# Nanobody replacements against an HTH cro/C1-type domain-containing protein

The target is an HTH cro/C1-type domain-containing protein from an Alphaproteobacteria bacterium.

Target sequence: MTDEDLAAQVASNSDAALLPVEIDVKAIRATSNLSQVKFARMFGIKPATLRNWEQGRTTPEGPARALLTIIKNDPEAAFKALQITTRS

Starting nanobody, numbered sequentially along the chain: DVQLVESGGGLVQAGGSLGLSCAASGTISNILLMGWYRQAPGKQREMVATSFGVNFTNYADSAKGRFTISRDNAKNTVYLQMNSLKPEDTAVYYCNYQGIDDDDYGLDYWGQGTQVTVSS

Co-folded model of the target and the binder:
């Protein structure tokens, strides 16, 4: 947690620790029009992990939250940034 | 063996409108990004509008408010509605489709282009 980056998101009476923002992983994937398997492969996520996130069994944290936020805000840029191999 | 075919180009007077479409022939799947680019004589090719997935779009500043991109994923077709055309919109317009195949290789298809000419 960075004080400045996240302090603006804490509008509540809470302090010390920033509460996790709920990430709607299924909604983020729906923007791409990809199945769970394809989405997981494209963004380097294990399919079981993605399934657990979408079912609410676990919550994305750390780098996974950052990745999902990038995909949510600009899926085109995220796709292009991770595309490294083309058939010749 | 995918081929992209643009249509809808032509000659139009300033202030007029044109609708471009781009369709893919052959077997195509796994296309995520569809877009329109243009190249005027003596200029570099530039992005005009892109559509990613279901509803994410980007527009060049020169196109905002005048052009609208849309797509039909079931038909693998992308459209560009161009309104309030100006002589500086004169260019060859290209469609571009990008995606990832089943073996995680990138796909990058370009059309042959369609001429749009806007007379003053």
């Amino acid at each position: 947690m960075t004080d400045e980056d996240l302090a603006a998101q804490v509008a509540s009476n809470s302090d010390a620790a920033l509460l996790p923002v709920e990430i709607d992983v299924k909604a983020i994937r729906a923007t791409s029009n990809l199945s769970q398997v394809k989405f997981a492969r494209m963004f380097g996520i294990k399919p079981a992990t993605l399934r657990n996130w979408e079912q609410g069994r676990t919550t994305p944290e750390g780098p996974a939250r950052a990745l999902l936020t990038i995909i949510k805000n600009d899926p085109e840029a995220a796709f292009k940034a991770l595309q490294i191999t083309t058939r010749s | 063996d995918v081929q992209l075919v643009e249509s809808g180009g032509g000659l139009v007077q300033a202030g007029g409108s044109l609708g471009l479409s781009c369709a893919a022939s052959g077997t195509i799947s796994n296309i995520l990004l569809m877009g329109w680019y243009r190249q005027a004589p003596g200029k570099q090719r530039e992005m005009v509008a892109t559509s990613f997935g279901v509803n994410f779009t980007n527009y060049a500043d020169s196109a905002k408010g005048r052009f609208t991109i849309s797509r039909d994923n079931a038909k693998n077709t992308v459209y560009l509605q161009m309104n309030s055309l100006k002589p500086e919109d004169t260019a060859v317009y290209y469609c571009n489709y990008q995606g990832i195949d089943d073996d995680d290789y990138g796909l990058d298809y370009w059309g042959q282009g369609t001429q749009v000419t806007v007379s003053s």

All structures and outcomes here are computed predictions about the binding interface, not measurements.

## L33K

Binder Leu33, in CDR1, rests against target Glu76. The lysine mutant ranks far worse than the starting design and has no reliable docked structure. Although lysine could pair with glutamate, this spot probably needs a nonpolar side chain.

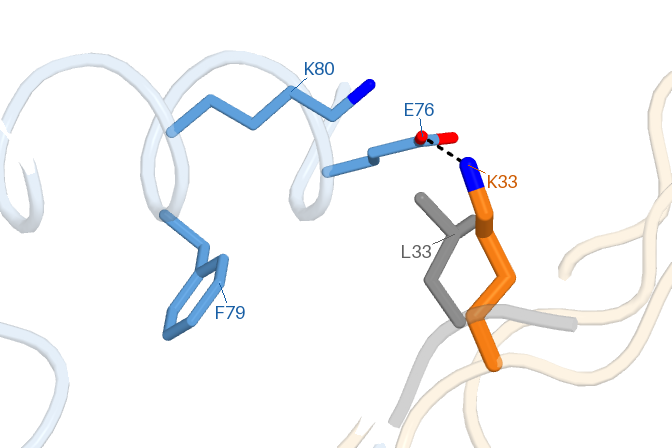
L33K beside target Glu76, Phe79 and Lys80, with the old side chain gray, the new one orange and target residues blue. Dashes in these pictures mark polar contacts in a single prediction; a bond that most other predictions lack is treated as absent in the text.

## L32F, N55V and D103H

Binder Leu32 lies against target Leu34, Met42 and Phe79, Asn55 grazes target Thr31, and Asp103 forms a salt bridge with target Arg87. Predicted binding is reduced. The mutant cannot be placed with confidence; crowding at position 32 or removal of the charge at 103 could be responsible.

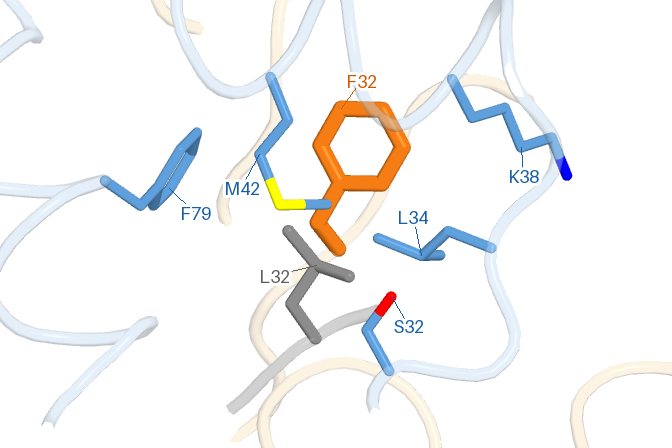
L32F with target Leu34, Met42 and Phe79.

## G53P, F56N and G106R

In CDR2, Gly53 skims target Thr31 and Ser32, while Phe56 covers target Asp74, Pro75 and Glu76. Gly106, in CDR3, makes a backbone hydrogen bond with target Thr85. The calculation disfavors this mutant. Pro53 remains peripheral, and Arg106 keeps the bond while reaching target Gln83 and Thr86. Asn56 retains only Pro75, so losing the ring may be the cost.

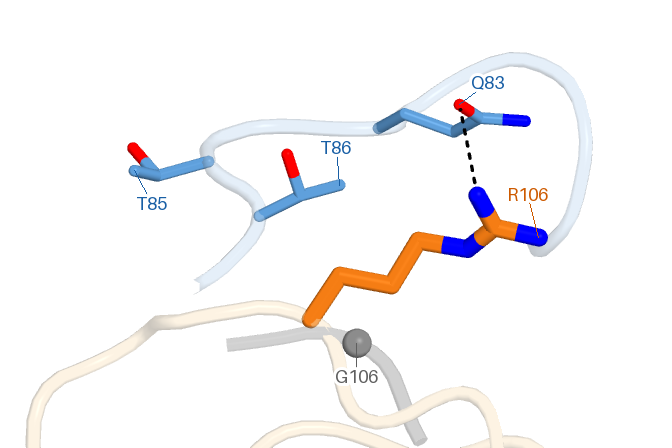
G106R with target Gln83, Thr85 and Thr86.

## N30R, Y105F and G106S

Binder Asn30 hydrogen-bonds to target Lys38, Tyr105 lies along the target strand from Thr85 to Arg87, and Gly106 bonds to that strand's backbone. Together the replacements are predicted to impair binding. Arg30 bonds to the backbone of target Asn33 instead, Phe105 keeps only Arg87, and Ser106 bonds to the backbone of target Ile84. A looser hold on the strand is one possible cause.

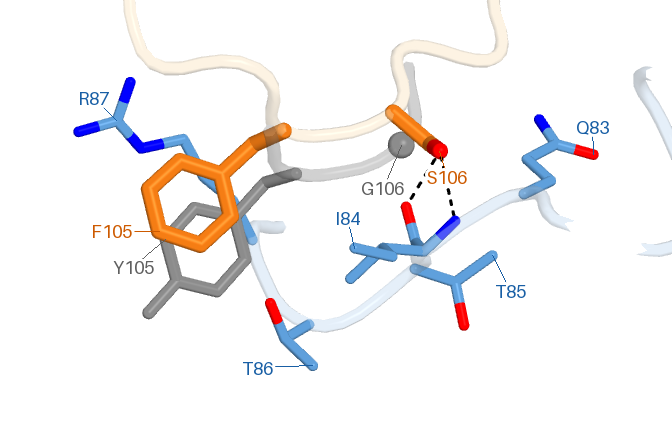
G106S and Y105F with target Gln83 through Arg87.

## F52Y, I100F and D104Y

Binder Phe52 contacts target Ser32, Pro75, Glu76 and Phe79. In CDR3, Ile100 touches target Met42 and Phe79, and Asp104 pairs with target Arg41. This mutant ranks better and becomes the working design.

Tyr52 trades Phe79 for target Thr31, Phe100 settles on target Leu34 and Met42, and Tyr104 lies against Arg41 in place of the salt bridge. Broad rings plausibly suit these nonpolar surfaces and arginine's flat end, though no one replacement can be credited.

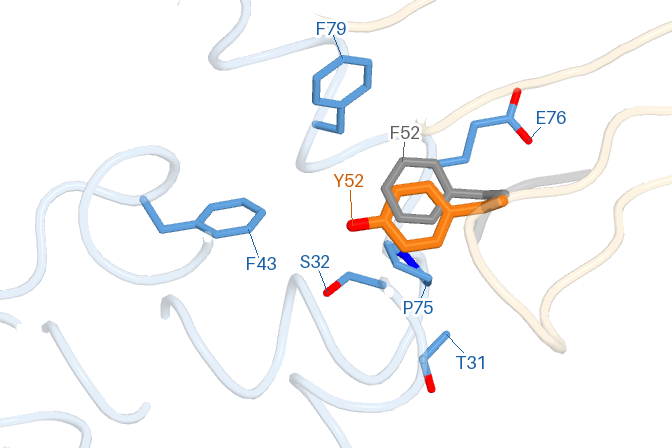
F52Y with target Thr31, Ser32, Pro75, Glu76 and Phe79.

## L32F

In the working design, binder Leu32 nestles among target Ser32, Leu34 and Phe79. Phenylalanine alone is predicted to be very harmful, and no dependable complex emerges. Since both residues are hydrophobic, the ring is probably too bulky or rigid for the space.

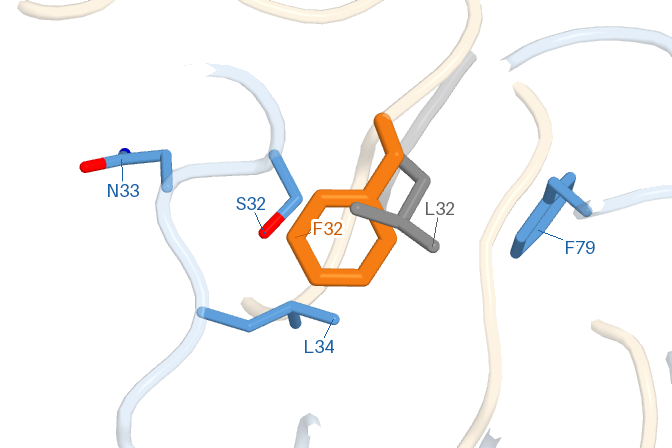
L32F with target Ser32, Leu34 and Phe79.

## T50D, Y52K and G53S

Binder Thr50 hydrogen-bonds to target Glu76, Tyr52 spans target Thr31, Ser32, Pro75 and Glu76, and Gly53 sits at the edge of that patch. Predicted binding is sharply reduced, with the docking left uncertain. Aspartate may repel Glu76, and lysine would be a poor substitute for the ring's flat surface.

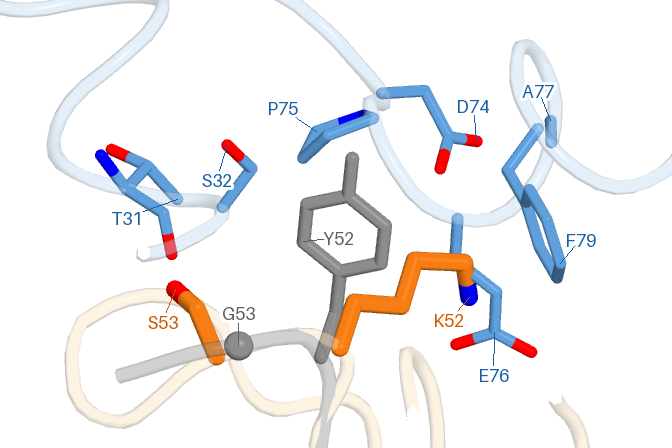
Y52K and G53S laid onto the earlier design's pose, near target Thr31, Ser32, Pro75 and Glu76.

## F56Y

Binder Phe56 now touches target Asp74 and Pro75. Tyrosine is predicted to improve binding, and the working design takes it on. The ring stays on Pro75 and gains a hydrogen bond to the backbone of target Asn73. The added hydroxyl likely supplies a polar anchor while preserving the packing on proline.

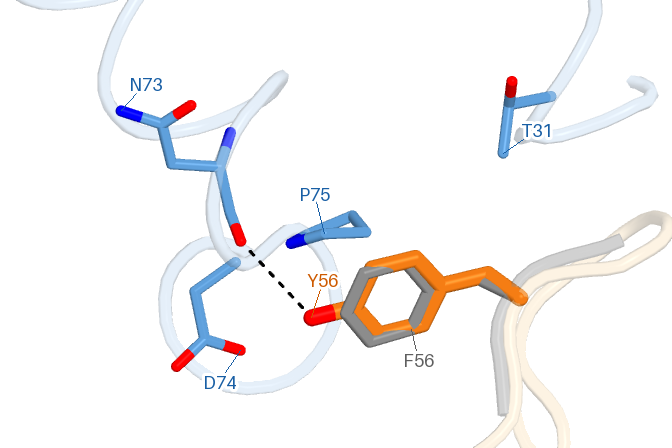
F56Y with target Asn73, Asp74 and Pro75.

## Y52F, F100L and Y105R

Binder Tyr52 contacts target Thr31, Ser32 and Pro75, Phe100 contacts target Leu34, Lys38 and Met42, and Tyr105 contacts target Thr85 and Arg87. The mutant ranks far worse. Phe52 swaps Thr31 for target Glu76 and Phe79, and Leu100 moves to target Phe79, Leu82 and Gln83. Arg105 finds no lasting partner, perhaps repelled by Arg87. CDR3 appears to give up two useful contact patches.

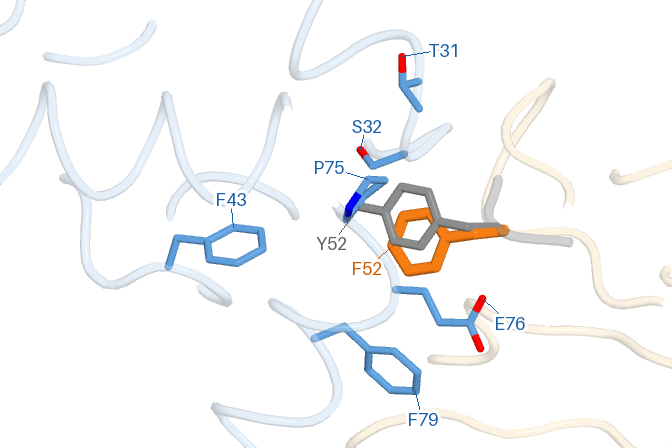
Y52F with target Thr31, Ser32, Pro75, Glu76 and Phe79.

## Y52F, Y56H and F100L

Tyr52 and Phe100, on the target's Thr31 and Leu34 patches, are replaced along with Tyr56, which bonds to target Asn73. The calculation strongly disfavors the combination. His56 keeps Pro75 but lacks the hydrogen bond, while Phe52 and Leu100 again shift toward target Phe79. Tyr105 is intact here, which casts suspicion on the two shared replacements without separating them.

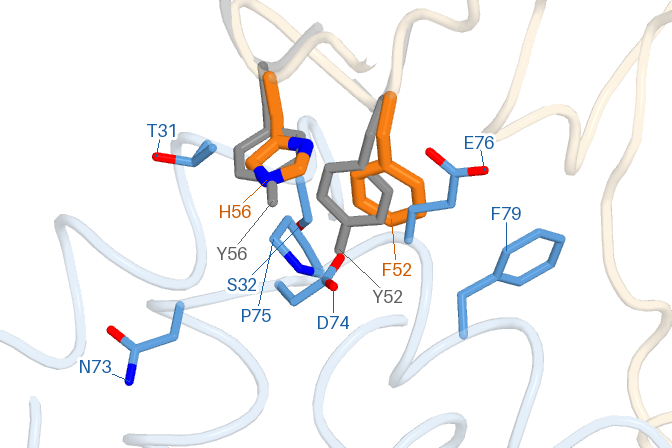
Y52F and Y56H with target Thr31, Ser32, Asn73 and Pro75.

## T50R, Y52S and G99S

Binder Thr50 bonds to target Glu76, Tyr52 covers target Thr31, Ser32 and Pro75, and Gly99 brushes target Phe79 and Gln83. These replacements are predicted to impair binding severely, and the mutant finds no convincing position. Arginine may be too long for threonine's place despite complementing Glu76, and serine removes most of the surface at 52.

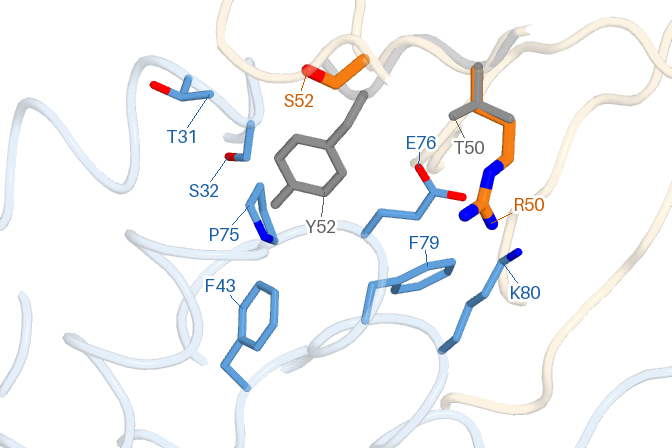
Y52S and T50R laid onto the earlier design's pose, near target Ser32, Pro75 and Glu76.

## T50H, Y52W and Y56V

Three CDR2 contacts are involved: Thr50 with target Glu76, Tyr52 with target Thr31, Ser32 and Pro75, and Tyr56 with target Asn73 and Pro75. Predicted binding is greatly reduced. His50 preserves the Glu76 bond, but Trp52 leaves Thr31 for Glu76 and Phe79, and Val56 loses both partners. Valine is probably too short, and tryptophan may sit less well than tyrosine.

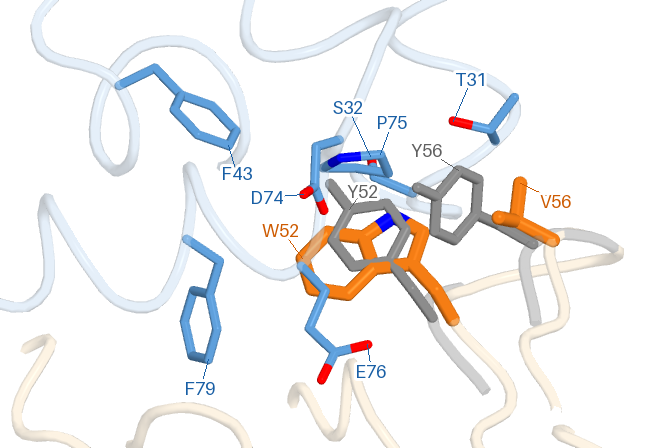
Y52W and Y56V with target Thr31, Ser32, Pro75, Glu76 and Phe79.

## G106K

Binder Gly106 makes backbone hydrogen bonds with target Thr85 and Arg87. Predicted binding is essentially unchanged with lysine, and the working design keeps glycine. The Thr85 bond survives and the side chain gains no partner, suggesting that it has room but little to do.

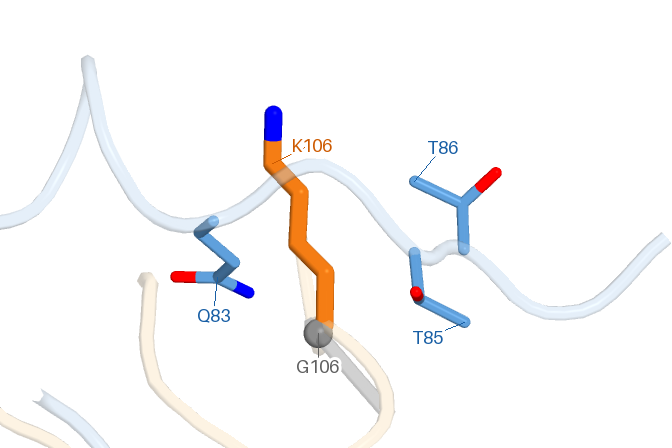
G106K with target Gln83, Thr85 and Thr86.

## Y104D

Binder Tyr104 lies across Lys38, Arg41 and Met42 on a target helix. Restoring the original aspartate ranks worse. The Arg41 salt bridge returns, but the packing on all three residues goes. Covering these long side chains seems to be worth more than an exposed charge pair.

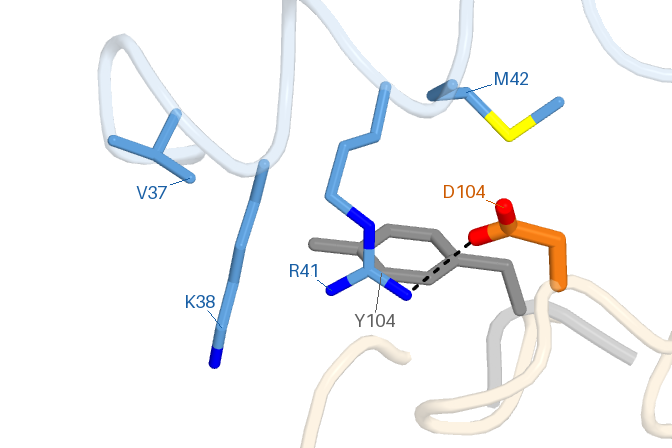
Y104D with target Lys38, Arg41 and Met42.

## G106Q

Gly106, bonded through its backbone to target Thr85 and Arg87, now becomes glutamine. The replacement is predicted to be harmless but brings no clear gain, so it is not kept. Gln106 loses both bonds and leans on target Gln83. Either that contact compensates or the bonds contribute little.

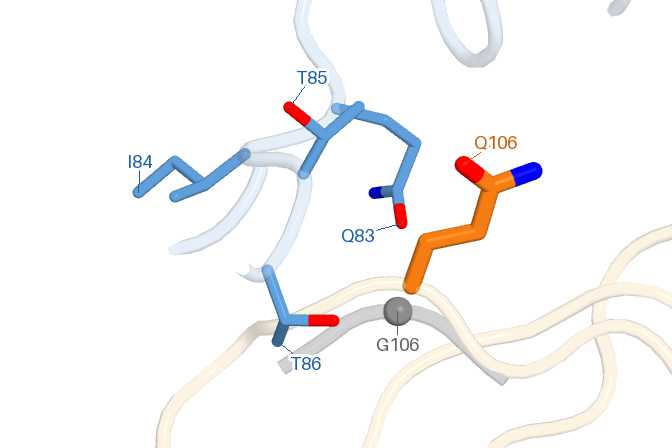
G106Q with target Gln83, Ile84 and Thr85.

## L33V, Y104F and D108N

Binder Leu33 touches target Glu76, Phe79 and Lys80, Tyr104 covers target Lys38, Arg41 and Met42, and Asp108 has no consistent partner. The calculation favors this mutant, and all three replacements enter the working design.

Val33 keeps Glu76 and Phe79, Phe104 keeps Lys38 and Arg41, and Asn108 remains off the interface. In CDR2, Tyr52 regains Glu76 and Tyr56 adds a hydrogen bond to target Asp74. The smaller valine might let that loop settle, but the contacts do not establish a cause.

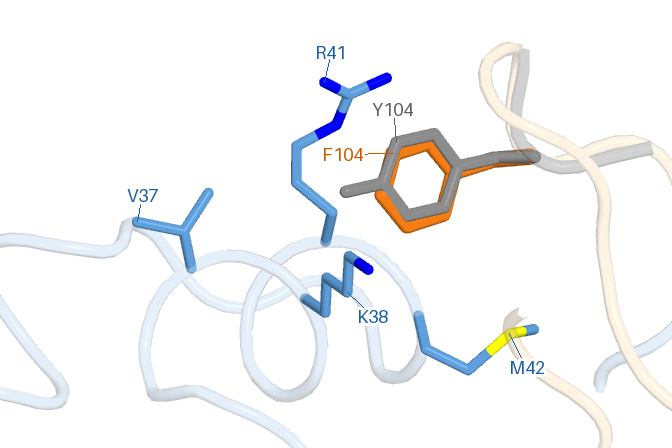
Y104F with target Lys38, Arg41 and Met42.

## Y52T, V54D and D103Y

Binder Tyr52 spans target Thr31, Ser32, Pro75 and Glu76. Val54 bonds backbone to backbone with Thr31 and touches target Asn33, while Asp103 pairs with target Arg87. This set is predicted to be very harmful and yields no trustworthy binding geometry. Losing the ring, adding charge at 54 and removing the salt bridge could each contribute.

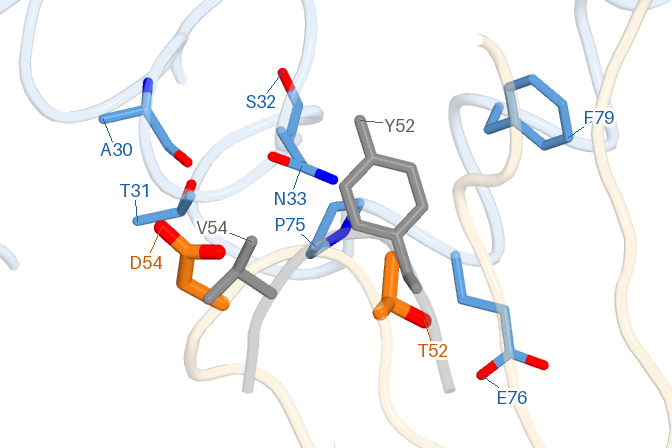
Y52T and V54D with target Thr31, Ser32, Asn33 and Pro75.

## Y52N, V54H and Y56A

Binder Tyr52 and Tyr56 both rest on target Pro75, Tyr56 also bonds to target Asn73 and Asp74, and Val54 holds target Thr31 and Asn33. The mutant ranks far worse, and its placement is unresolved. Removing both rings probably strips CDR2 of much of its contact surface.

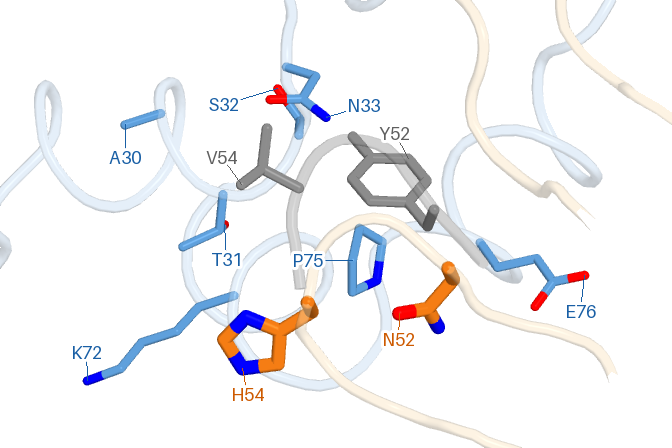
Y52N and V54H with target Thr31, Ser32, Asn33 and Pro75.

## The resulting design

The best design carries L33V, F52Y, F56Y, I100F, D104F and D108N. It ranks far better than the start, and its interface is predicted with confidence.

Final sequence: DVQLVESGGGLVQAGGSLGLSCAASGTISNILVMGWYRQAPGKQREMVATSYGVNYTNYADSAKGRFTISRDNAKNTVYLQMNSLKPEDTAVYYCNYQGFDDDFYGLNYWGQGTQVTVSS

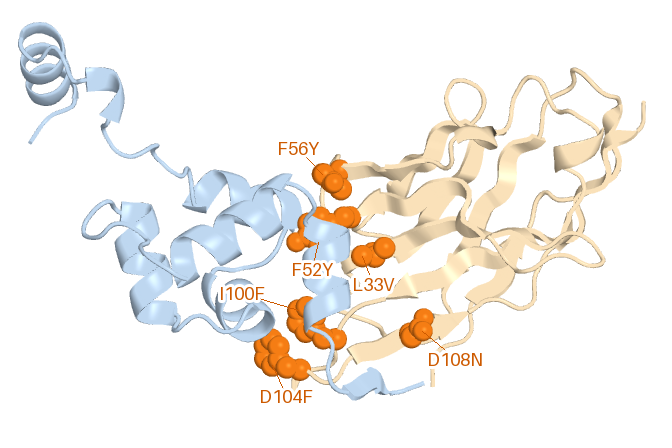
The whole final complex, with the target pale blue, the binder pale orange and side chains that differ from the start as orange spheres.

## What this target wants from a binder

The predictions favor modest aliphatic side chains in CDR1 against target Phe79: leucine at binder position 32 and valine or leucine at 33. Phenylalanine at 32 and lysine at 33 are each strongly disfavored.

In CDR2, they favor tyrosines at 52 and 56 around target Pro75, with Tyr56 bonding to the Asn73–Asp74 loop. Binder Thr50 and Asn58 provide neutral hydrogen bonds to target Glu76, and Val54 pairs with the Thr31 backbone. Every mutant that replaces Tyr52 ranks far worse, though each carries other replacements too.

In CDR3, the favored design has phenylalanine at 100 on target Leu34 and Met42, and a ring at 104 across target Lys38 and Arg41, where aspartate is disfavored despite its salt bridge. It keeps binder Asp101, Asp103 and Tyr105 against target Arg87, although their separate contributions are untested. Position 106 tolerates lysine or glutamine without predicted gain. Overall, the calculation favors keeping the aromatic contacts and avoiding small or charged substitutes for them.